# Mutating a nanobody against a GntR family transcriptional regulator

The target is a GntR family transcriptional regulator: MNQASRPQSVDTAPATGRASDAIVSQIQQRILSGELAHNSPLPSERDLMEQFSASRTVIREAVAALASRGFLEAKPRYRPIVRKPGYDTALNSVGSIVELMLRQEDGVRSLFQARVFVERGLVRDAATSATREDIAALKDALAANERAIPESDAFFATDVAFHGVLYRIPQNPLFPTLHAAYASWLAPHWCQMLRSPERNQVNFASHQAIYTAILERDPDAAEEALVTHLDTAWNHVRETFGLD

The starting nanobody, numbered sequentially along its chain: EVQLVESGGGLVQPGGSLRLSCAASGFTFSDAWMSWVRQAPGKGLEWIGRIFQSGVTDYNPSLKSLVTISRDNSKNTLYLQMNSLRAEDTATYYCARFNFSNVAYYYDVGGMDYWGQGTTVTVSS

The two are predicted to dock like this:
């Protein structure tokens, strides 16, 4: 009960614009530091009024400013959701163009070919540069993927997670953003695919081959295993949607 | 407009049981992956589990023996059954919808796009 953590007293002045600017800065810092986690609900309006010793009007102005700057996703009857800015904003603009491409006959093929191009480089880099921690992450993702073979929804999610490790290994924040964009662009098409434990088993075996090549530090084998894996995945897409 | 409304929270004695409900509207509930997440006072968010459109569930291993997630697609309702409750289970419980655009964040609360307002469960002797 004791210690209300009290930021600077910003509400002693009636000037709402300057009072709300200080609150915006402090909440923004808490988002950037991770104290307010990405995708979590913002503290309630009443909690914020207490924390900052500020009126409801000042808090609402600060929340609106944070939402307009992209730090919050506001929903009229629910607490705003914290959004930590990143490369996502730039890739959202590209996403509109990709959506138009996906409506065209060859759009899915083009997006898949782009995935192959990027991931060939990623697996070669992983085979030469992955740390012990990176190898452990791949192993954990592979184990989760194996457990999911009987359940295709879980298999899809763990498939995405396995490939996601490859995007994180270079420690360049652009690559995880590309992975998320790629996954978001293809997810609706995956939901329409024929799914089976038999196809899941084949895909798992391919992931295992990629992991083994990375563990053995053989970039040529890693690239070959990845390309073979994605060719098999593409053939399943073609069969499902009647593509050439 | 997507809406998620949790209910069923309240005071319960240690060792008791409670069932939470989440009424969903504004989207095709039967196609959605749904989750339960909780936040204890002074703590971060803790993912409880997920139920897929097929009805298959995936649970936080530390909570698997204590909880059961189910859905009734005819009523657009998600359920969380909790048993053998302890003081450490005191929390605000949220229903959330998974966004397929965020599938890269599957193991993270970051995959959710809509959250309910939460319902509070207090476990005290």
């Amino acid at each position: 009960m004791n210690q209300a953590s009290r930021p600077q007293s910003v509400d002693t002045a009636p000037a709402t614009g300057r009072a709300s600017d200080a609150i915006v800065s402090q909440i923004q810092q808490r988002i950037l530091s991770g104290e307010l986690a990405h995708n979590s609900p913002l503290p309630s309006e009443r909690d914020l009024m207490e924390q900052f010793s500020a009126s409801r009007t000042v808090i609402r102005e600060a929340v609106a400013a944070l939402a307009s700057r992209g730090f919050l996703e506001a929903k009229p009857r629910y607490r705003p959701i914290v959004r930590k800015p990143g490369y996502d904003t730039a890739l959202n603009s590209v996403g509109s163009i990709v959506e138009l491409m996906l409506r065209q006959e060859d759009g899915v093929r083009s997006l898949f070919q782009a995935r192959v191009f990027v991931e060939r480089g990623l697996v070669r880099d992983a085979a030469t540069s992955a740390t012990r921690e990176d190898i452990a992450a791949l192993k954990d993702a592979l184990a989760a993927n194996e457990r999911a073979i009987p359940e295709s929804d879980a298999f899809f999610a763990t498939d995405v997670a396995f490939h996601g490790v490859l995007y994180r290994i270079p420690q360049n924040p652009l690559f995880p953003t590309l992975h998320a964009a790629y996954a978001s662009w293809l997810a609706p098409h995956w939901c329409q695919m024929l799914r089976s434990p038999e196809r899941n088993q084949v895909n798992f075996a391919s992931h295992q081959a990629i992991y083994t090549a990375i563990l053995e530090r053989d970039p040529d084998a890693a690239e070959e295993a990845l390309v073979t894996h994605l060719d098999t995945a593409w053939n399943h897409v073609r069969e499902t949607f009647g593509l050439d | 407009e997507v809406q998620l409304v949790e209910s069923g929270g309240g005071l319960v004695q240690p060792g008791g049981s409670l069932r939470l409900s989440c009424a969903a509207s504004g989207f095709t509930f039967s196609d959605a992956w749904m989750s339960w997440v909780r936040q204890a006072p002074g703590k971060g968010l803790e993912w409880i589990g997920r139920i897929f459109q097929s009805g298959v569930t995936d649970y936080n291993p530390s909570l698997k023996s204590l909880v059961t997630i189910s859905r009734d697609n005819s009523k657009n309702t998600l359920y969380l059954q909790m048993n053998s409750l302890r003081a450490e289970d005191t929390a605000t419980y949220y229903c959330a919808r998974f966004n397929f655009s965020n599938v890269a964040y599957y193991y993270d609360v970051g995959g959710m796009d809509y959250w309910g307002q939460g319902t509070t469960v207090t476990v005290s002797s």

All structures and binding effects described here come from computational prediction rather than measurement.

## 1. G111Y

What happens when G111Y puts a tyrosine into the nanobody's CDR3?

The variant is a much poorer predicted binder, so the starting design remains the template. G111 has no steady target contact, yet with tyrosine there the complex cannot be modelled reliably. The loop may need glycine's small size or backbone freedom.

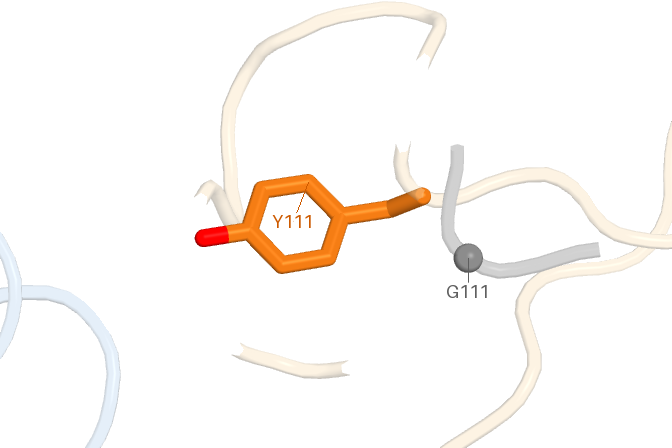
G111Y, with the old side chain gray and the new one orange; target residues, blue in other close-ups, are too distant to be drawn. Here and below, any dashes link polar atoms that lie close in one sampled model; the text counts only contacts that most of the models share.

## 2. S101Y and Y106F

How do the CDR3 mutations S101Y and Y106F fare together?

They give a better predicted binder, which becomes the template. S101 only grazes target S184, whereas Y101 makes a backbone hydrogen bond to it and rests against target P188. F106 keeps the tyrosine's contact with target A157, and binder W33 gains a hydrogen bond to target D153. The contacts at 101 may explain the gain, but neither mutation is tested alone.

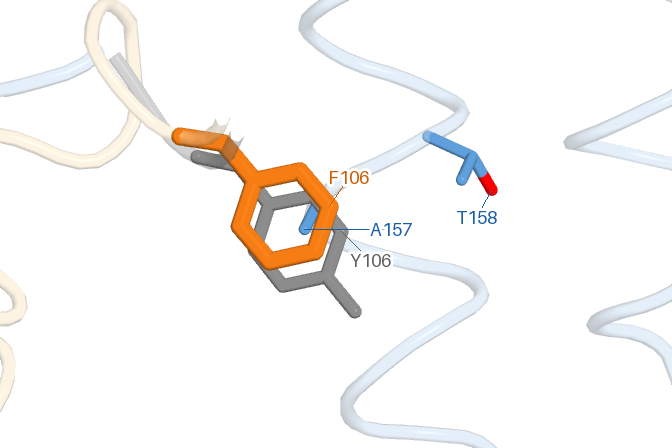
Y106F beside target A157 and T158.

## 3. S54A

Does removing a CDR2 hydroxyl through S54A matter?

Predicted binding is about the same, and the template keeps serine. S54 hydrogen-bonds to target E151, which alanine only brushes. Binder F52 gains packing against target D153, while binder F100, Y101 and D113 lose contacts with target W190, S184 and K75, respectively. The contacts do not explain why these losses cost so little.

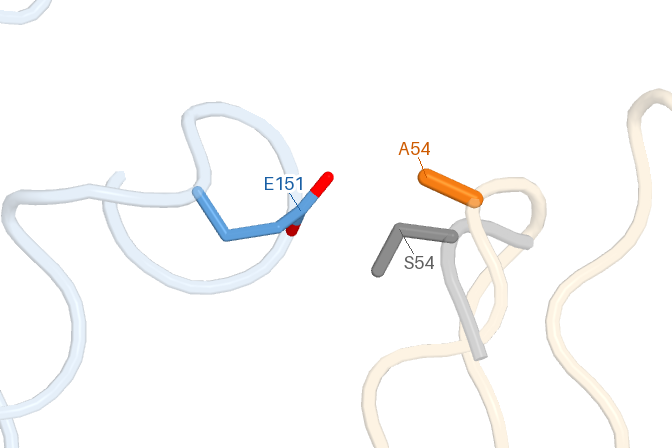
S54A beside target E151.

## 4. F100K and F106Y

What follows when CDR3 takes F100K along with F106Y, a return to tyrosine?

This variant is a better predicted binder, and both mutations are carried forward. F100 lies against target F156, A187 and W190, whereas K100 scarcely reaches A187. Y106, however, extends its packing from target A157 to T158 and A161.

Elsewhere, binder D58 gains a salt bridge with target R147, and binder F52 and A104 pick up target A157 and H179, respectively. Hydrogen bonds from binder W33 to target D153 and binder S54 to target E151 disappear, as does binder V103's contact with target A183. The gains seem to outweigh the losses, though neither mutation can be credited separately.

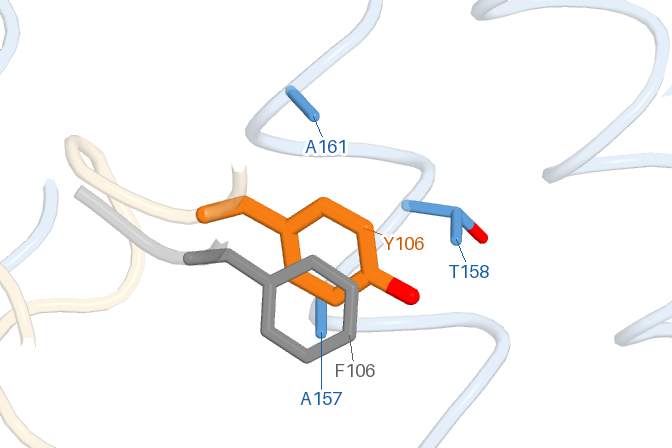
F106Y with target A157, T158 and A161.

## 5. V56N and Y107W

What is the effect of pairing V56N in CDR2 with Y107W in CDR3?

The result is a far poorer predicted binder, and the template stands. N56 hydrogen-bonds to target E151 where valine packs against it, and W107 meets target A141 and A161 just as tyrosine does. Binder S54 regains its bond to target E151, while binder F52 loses target A157. These modest shifts hardly explain the drop; burying a polar amide or fitting a larger ring may be costly.

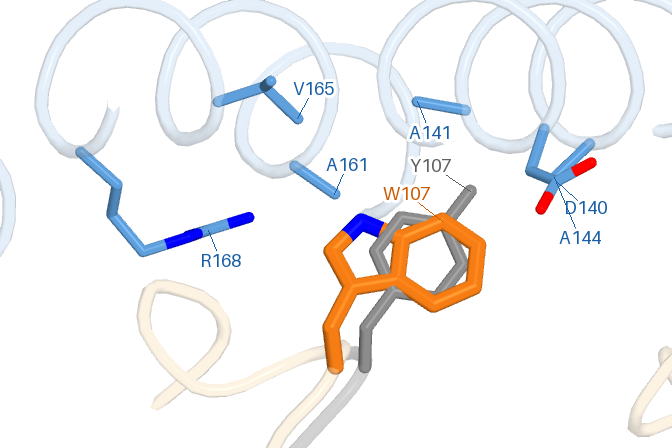
Y107W among target D140, A141, A144, A161, V165 and R168.

## 6. Y106A and Y114W

How does the design respond to Y106A and Y114W, both in CDR3?

It becomes a poorer predicted binder, so neither mutation is kept. Y106 covers target A157, T158 and A161, while alanine only skims A161. Binder position 114 is marginal either way: tyrosine grazes target K75 and Y78, and tryptophan only K75. Losing the ring that spans those small helix residues is the likelier cause, although the pair leaves this unproven.

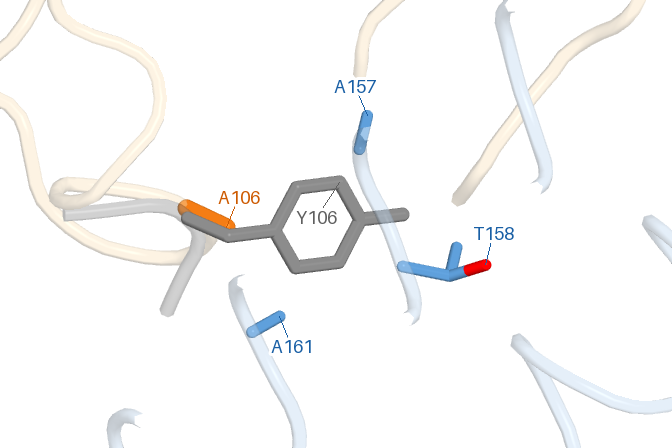
Y106A facing target A157, T158 and A161.

## 7. D58S and N102F

Where do D58S in CDR2 and N102F in CDR3 leave the design?

They make it a much poorer predicted binder and are dropped. Neutral S58 cannot replace the aspartate's salt bridge with target R147 and finds no steady partner. Binder position 102 trades a faint contact with target N39 for one with L91, and binder Y107 loses target A161. The broken charge pair is a plausible cause, but N102F may contribute.

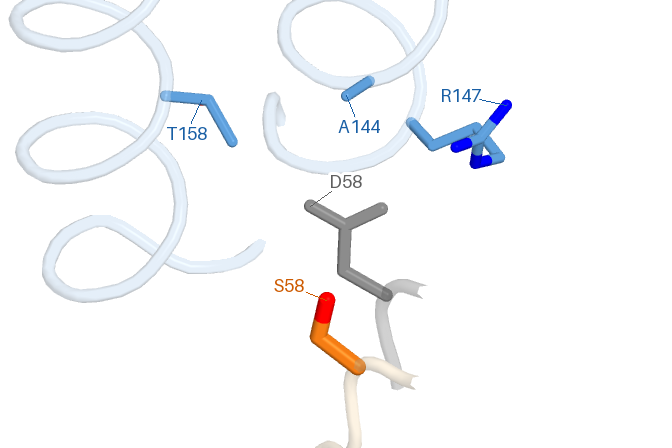
D58S near target A144, R147 and T158.

## 8. A104P

What does A104P do in the middle of CDR3?

A far poorer predicted binder results, and the template keeps alanine. A104 sits against H179 and A180 on a target helix, while the proline variant has no dependable bound model. Proline restricts the backbone and removes its amide hydrogen, which may distort the loop, and its ring may also crowd the helix.

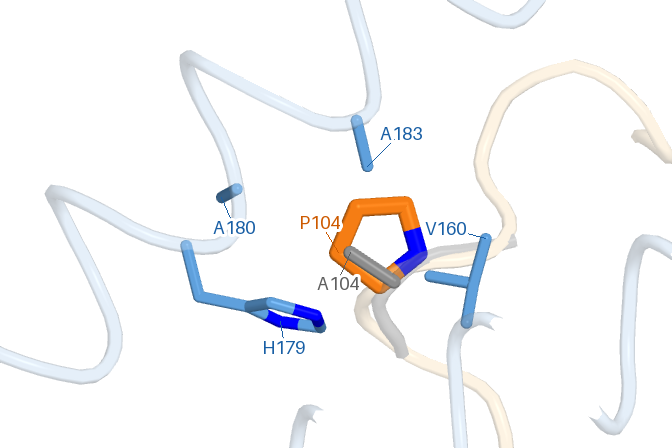
A104P with target V160, H179, A180 and A183.

## 9. W33K and Y105V

How does a variant with W33K in CDR1 and Y105V in CDR3 compare?

It is a much poorer predicted binder and is set aside. In the template, W33 lies against target D153 and A157, while Y105 hydrogen-bonds to target Y87 and packs against it and A180. The variant cannot be placed with confidence, so its contacts are unknown. Neither lysine nor valine offers a broad aromatic face, and either loss could be responsible.

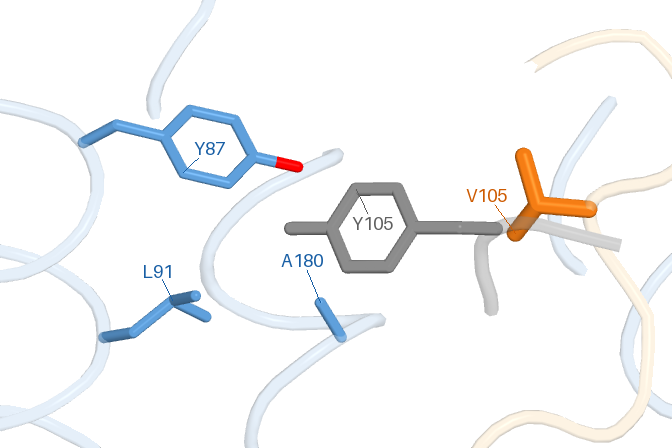
Y105V, laid onto the earlier design's pose, with target Y87, L91 and A180.

## 10. A104V

What comes of A104V, a branched side chain in CDR3?

Valine gives a poorer predicted binder, and alanine stays. V104 still meets target H179 and A180, but neighbouring binder Y105 loses its packing against A180. Together with the larger setback from proline, this suggests a tight space best filled by a small side chain.

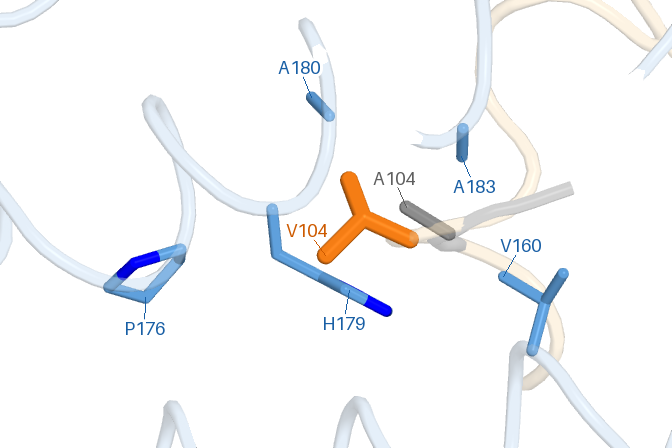
A104V among target V160, P176, H179, A180 and A183.

## 11. W33I and Q53T

What if W33I in CDR1 is combined with Q53T in CDR2?

The combination is a far poorer predicted binder, leaving the template unchanged. Both original residues engage target D153: Q53 by a hydrogen bond, and W33 by packing that also covers target A157. No reliable bound arrangement emerges for the variant. Its shorter, branched side chains may fail to reach this patch, though their effects cannot be separated.

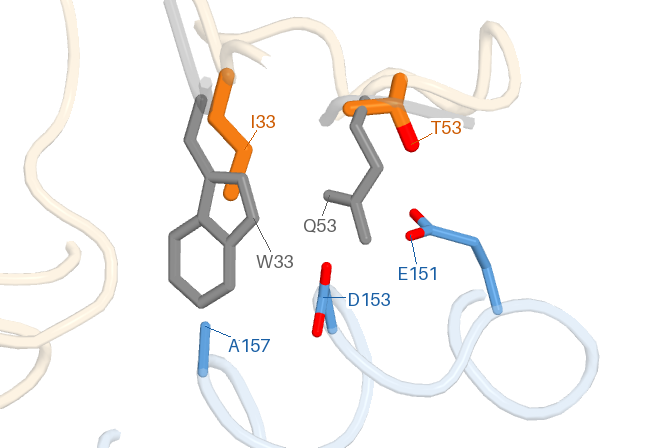
W33I and Q53T with target E151, D153 and A157.

## 12. S54A

How does S54A in CDR2 fare on the template carrying K100 and Y106?

Here it yields a better predicted binder and joins the template. S54 only packs against target E151, while A54 keeps that contact and adds a backbone hydrogen bond. Binder Q53 and V56 also gain backbone bonds to E151, and V56 reaches target A148.

In variant 3, the same mutation removes a hydrogen bond and brings no net change. That bond is already absent from this template, so alanine may give up less while letting the loop settle around the glutamate.

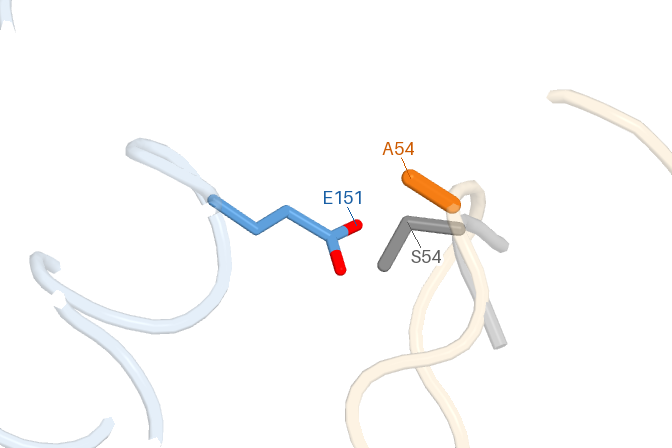
S54A next to target E151.

## 13. A54H

Does A54H, a larger side chain at this CDR2 position, make a difference?

The variant is a comparable predicted binder, and the template retains alanine. H54 preserves both the packing and the backbone hydrogen bond with target E151, while binder M112 loses a backbone bond to target N39. A grip made largely through the backbone could explain why either side chain serves.

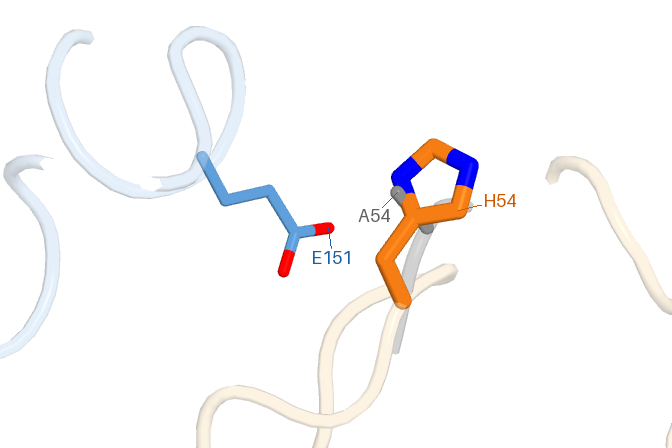
A54H next to target E151.

## 14. G55E and D108R

What results from the charge changes G55E in CDR2 and D108R in CDR3?

The pair makes a much poorer predicted binder and is not adopted. G55 lightly touches target E151, as D108 does target A37, and the variant has no trustworthy bound model. Glutamate might repel E151 or strain a turn that needs glycine, and the charge reversal at binder position 108 could also interfere.

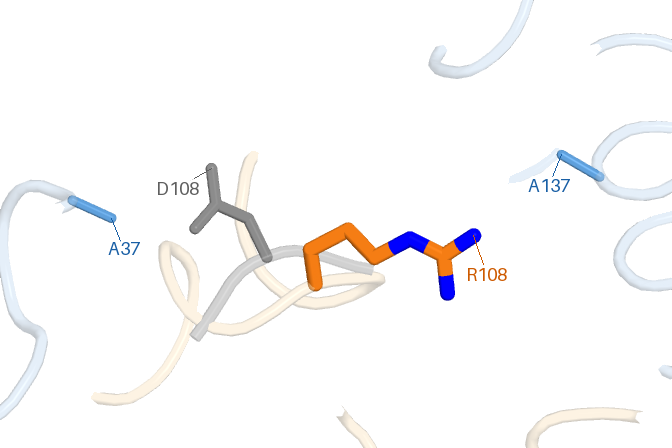
D108R with target A37 and A137.

## The final design

Variant 12, which differs from the start by S54A, F100K and S101Y, is the best overall and a far better predicted binder than the starting nanobody, with a confidently modelled interface.

Its sequence: EVQLVESGGGLVQPGGSLRLSCAASGFTFSDAWMSWVRQAPGKGLEWIGRIFQAGVTDYNPSLKSLVTISRDNSKNTLYLQMNSLRAEDTATYYCARFNKYNVAYYYDVGGMDYWGQGTTVTVSS

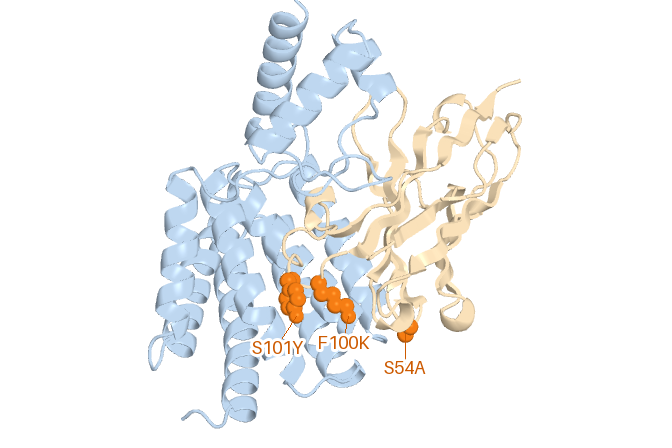
The final complex, with the target pale blue, the binder pale orange and side chains that differ from the start as orange spheres.

## What this target wants from a binder

The predictions favor nonpolar and aromatic cover for the target's alanine-rich helices. Binder W33, F52, V103 and Y106 converge on target A157, binder Y107 meets target A161, and binder Y105 and a small A104 meet target A180.

Polar contacts complete the modelled site. Binder D58 pairs with target R147, binder Q53 bonds to target D153, and the CDR2 backbone holds target E151, with alanine or histidine at binder position 54. Framework residues Y94, W115 and Q117 engage target loops around R79, N39 and R77. Binder K100 and Y101 arrive in favorable pairs but are not among the final model's main contacts.

The predictions disfavor tyrosine at binder position 111 and proline or valine at 104. Less directly, paired mutations argue against removing the rings at 33, 105 and 106 or the acid at 58, and against combining V56N with Y107W or G55E with D108R.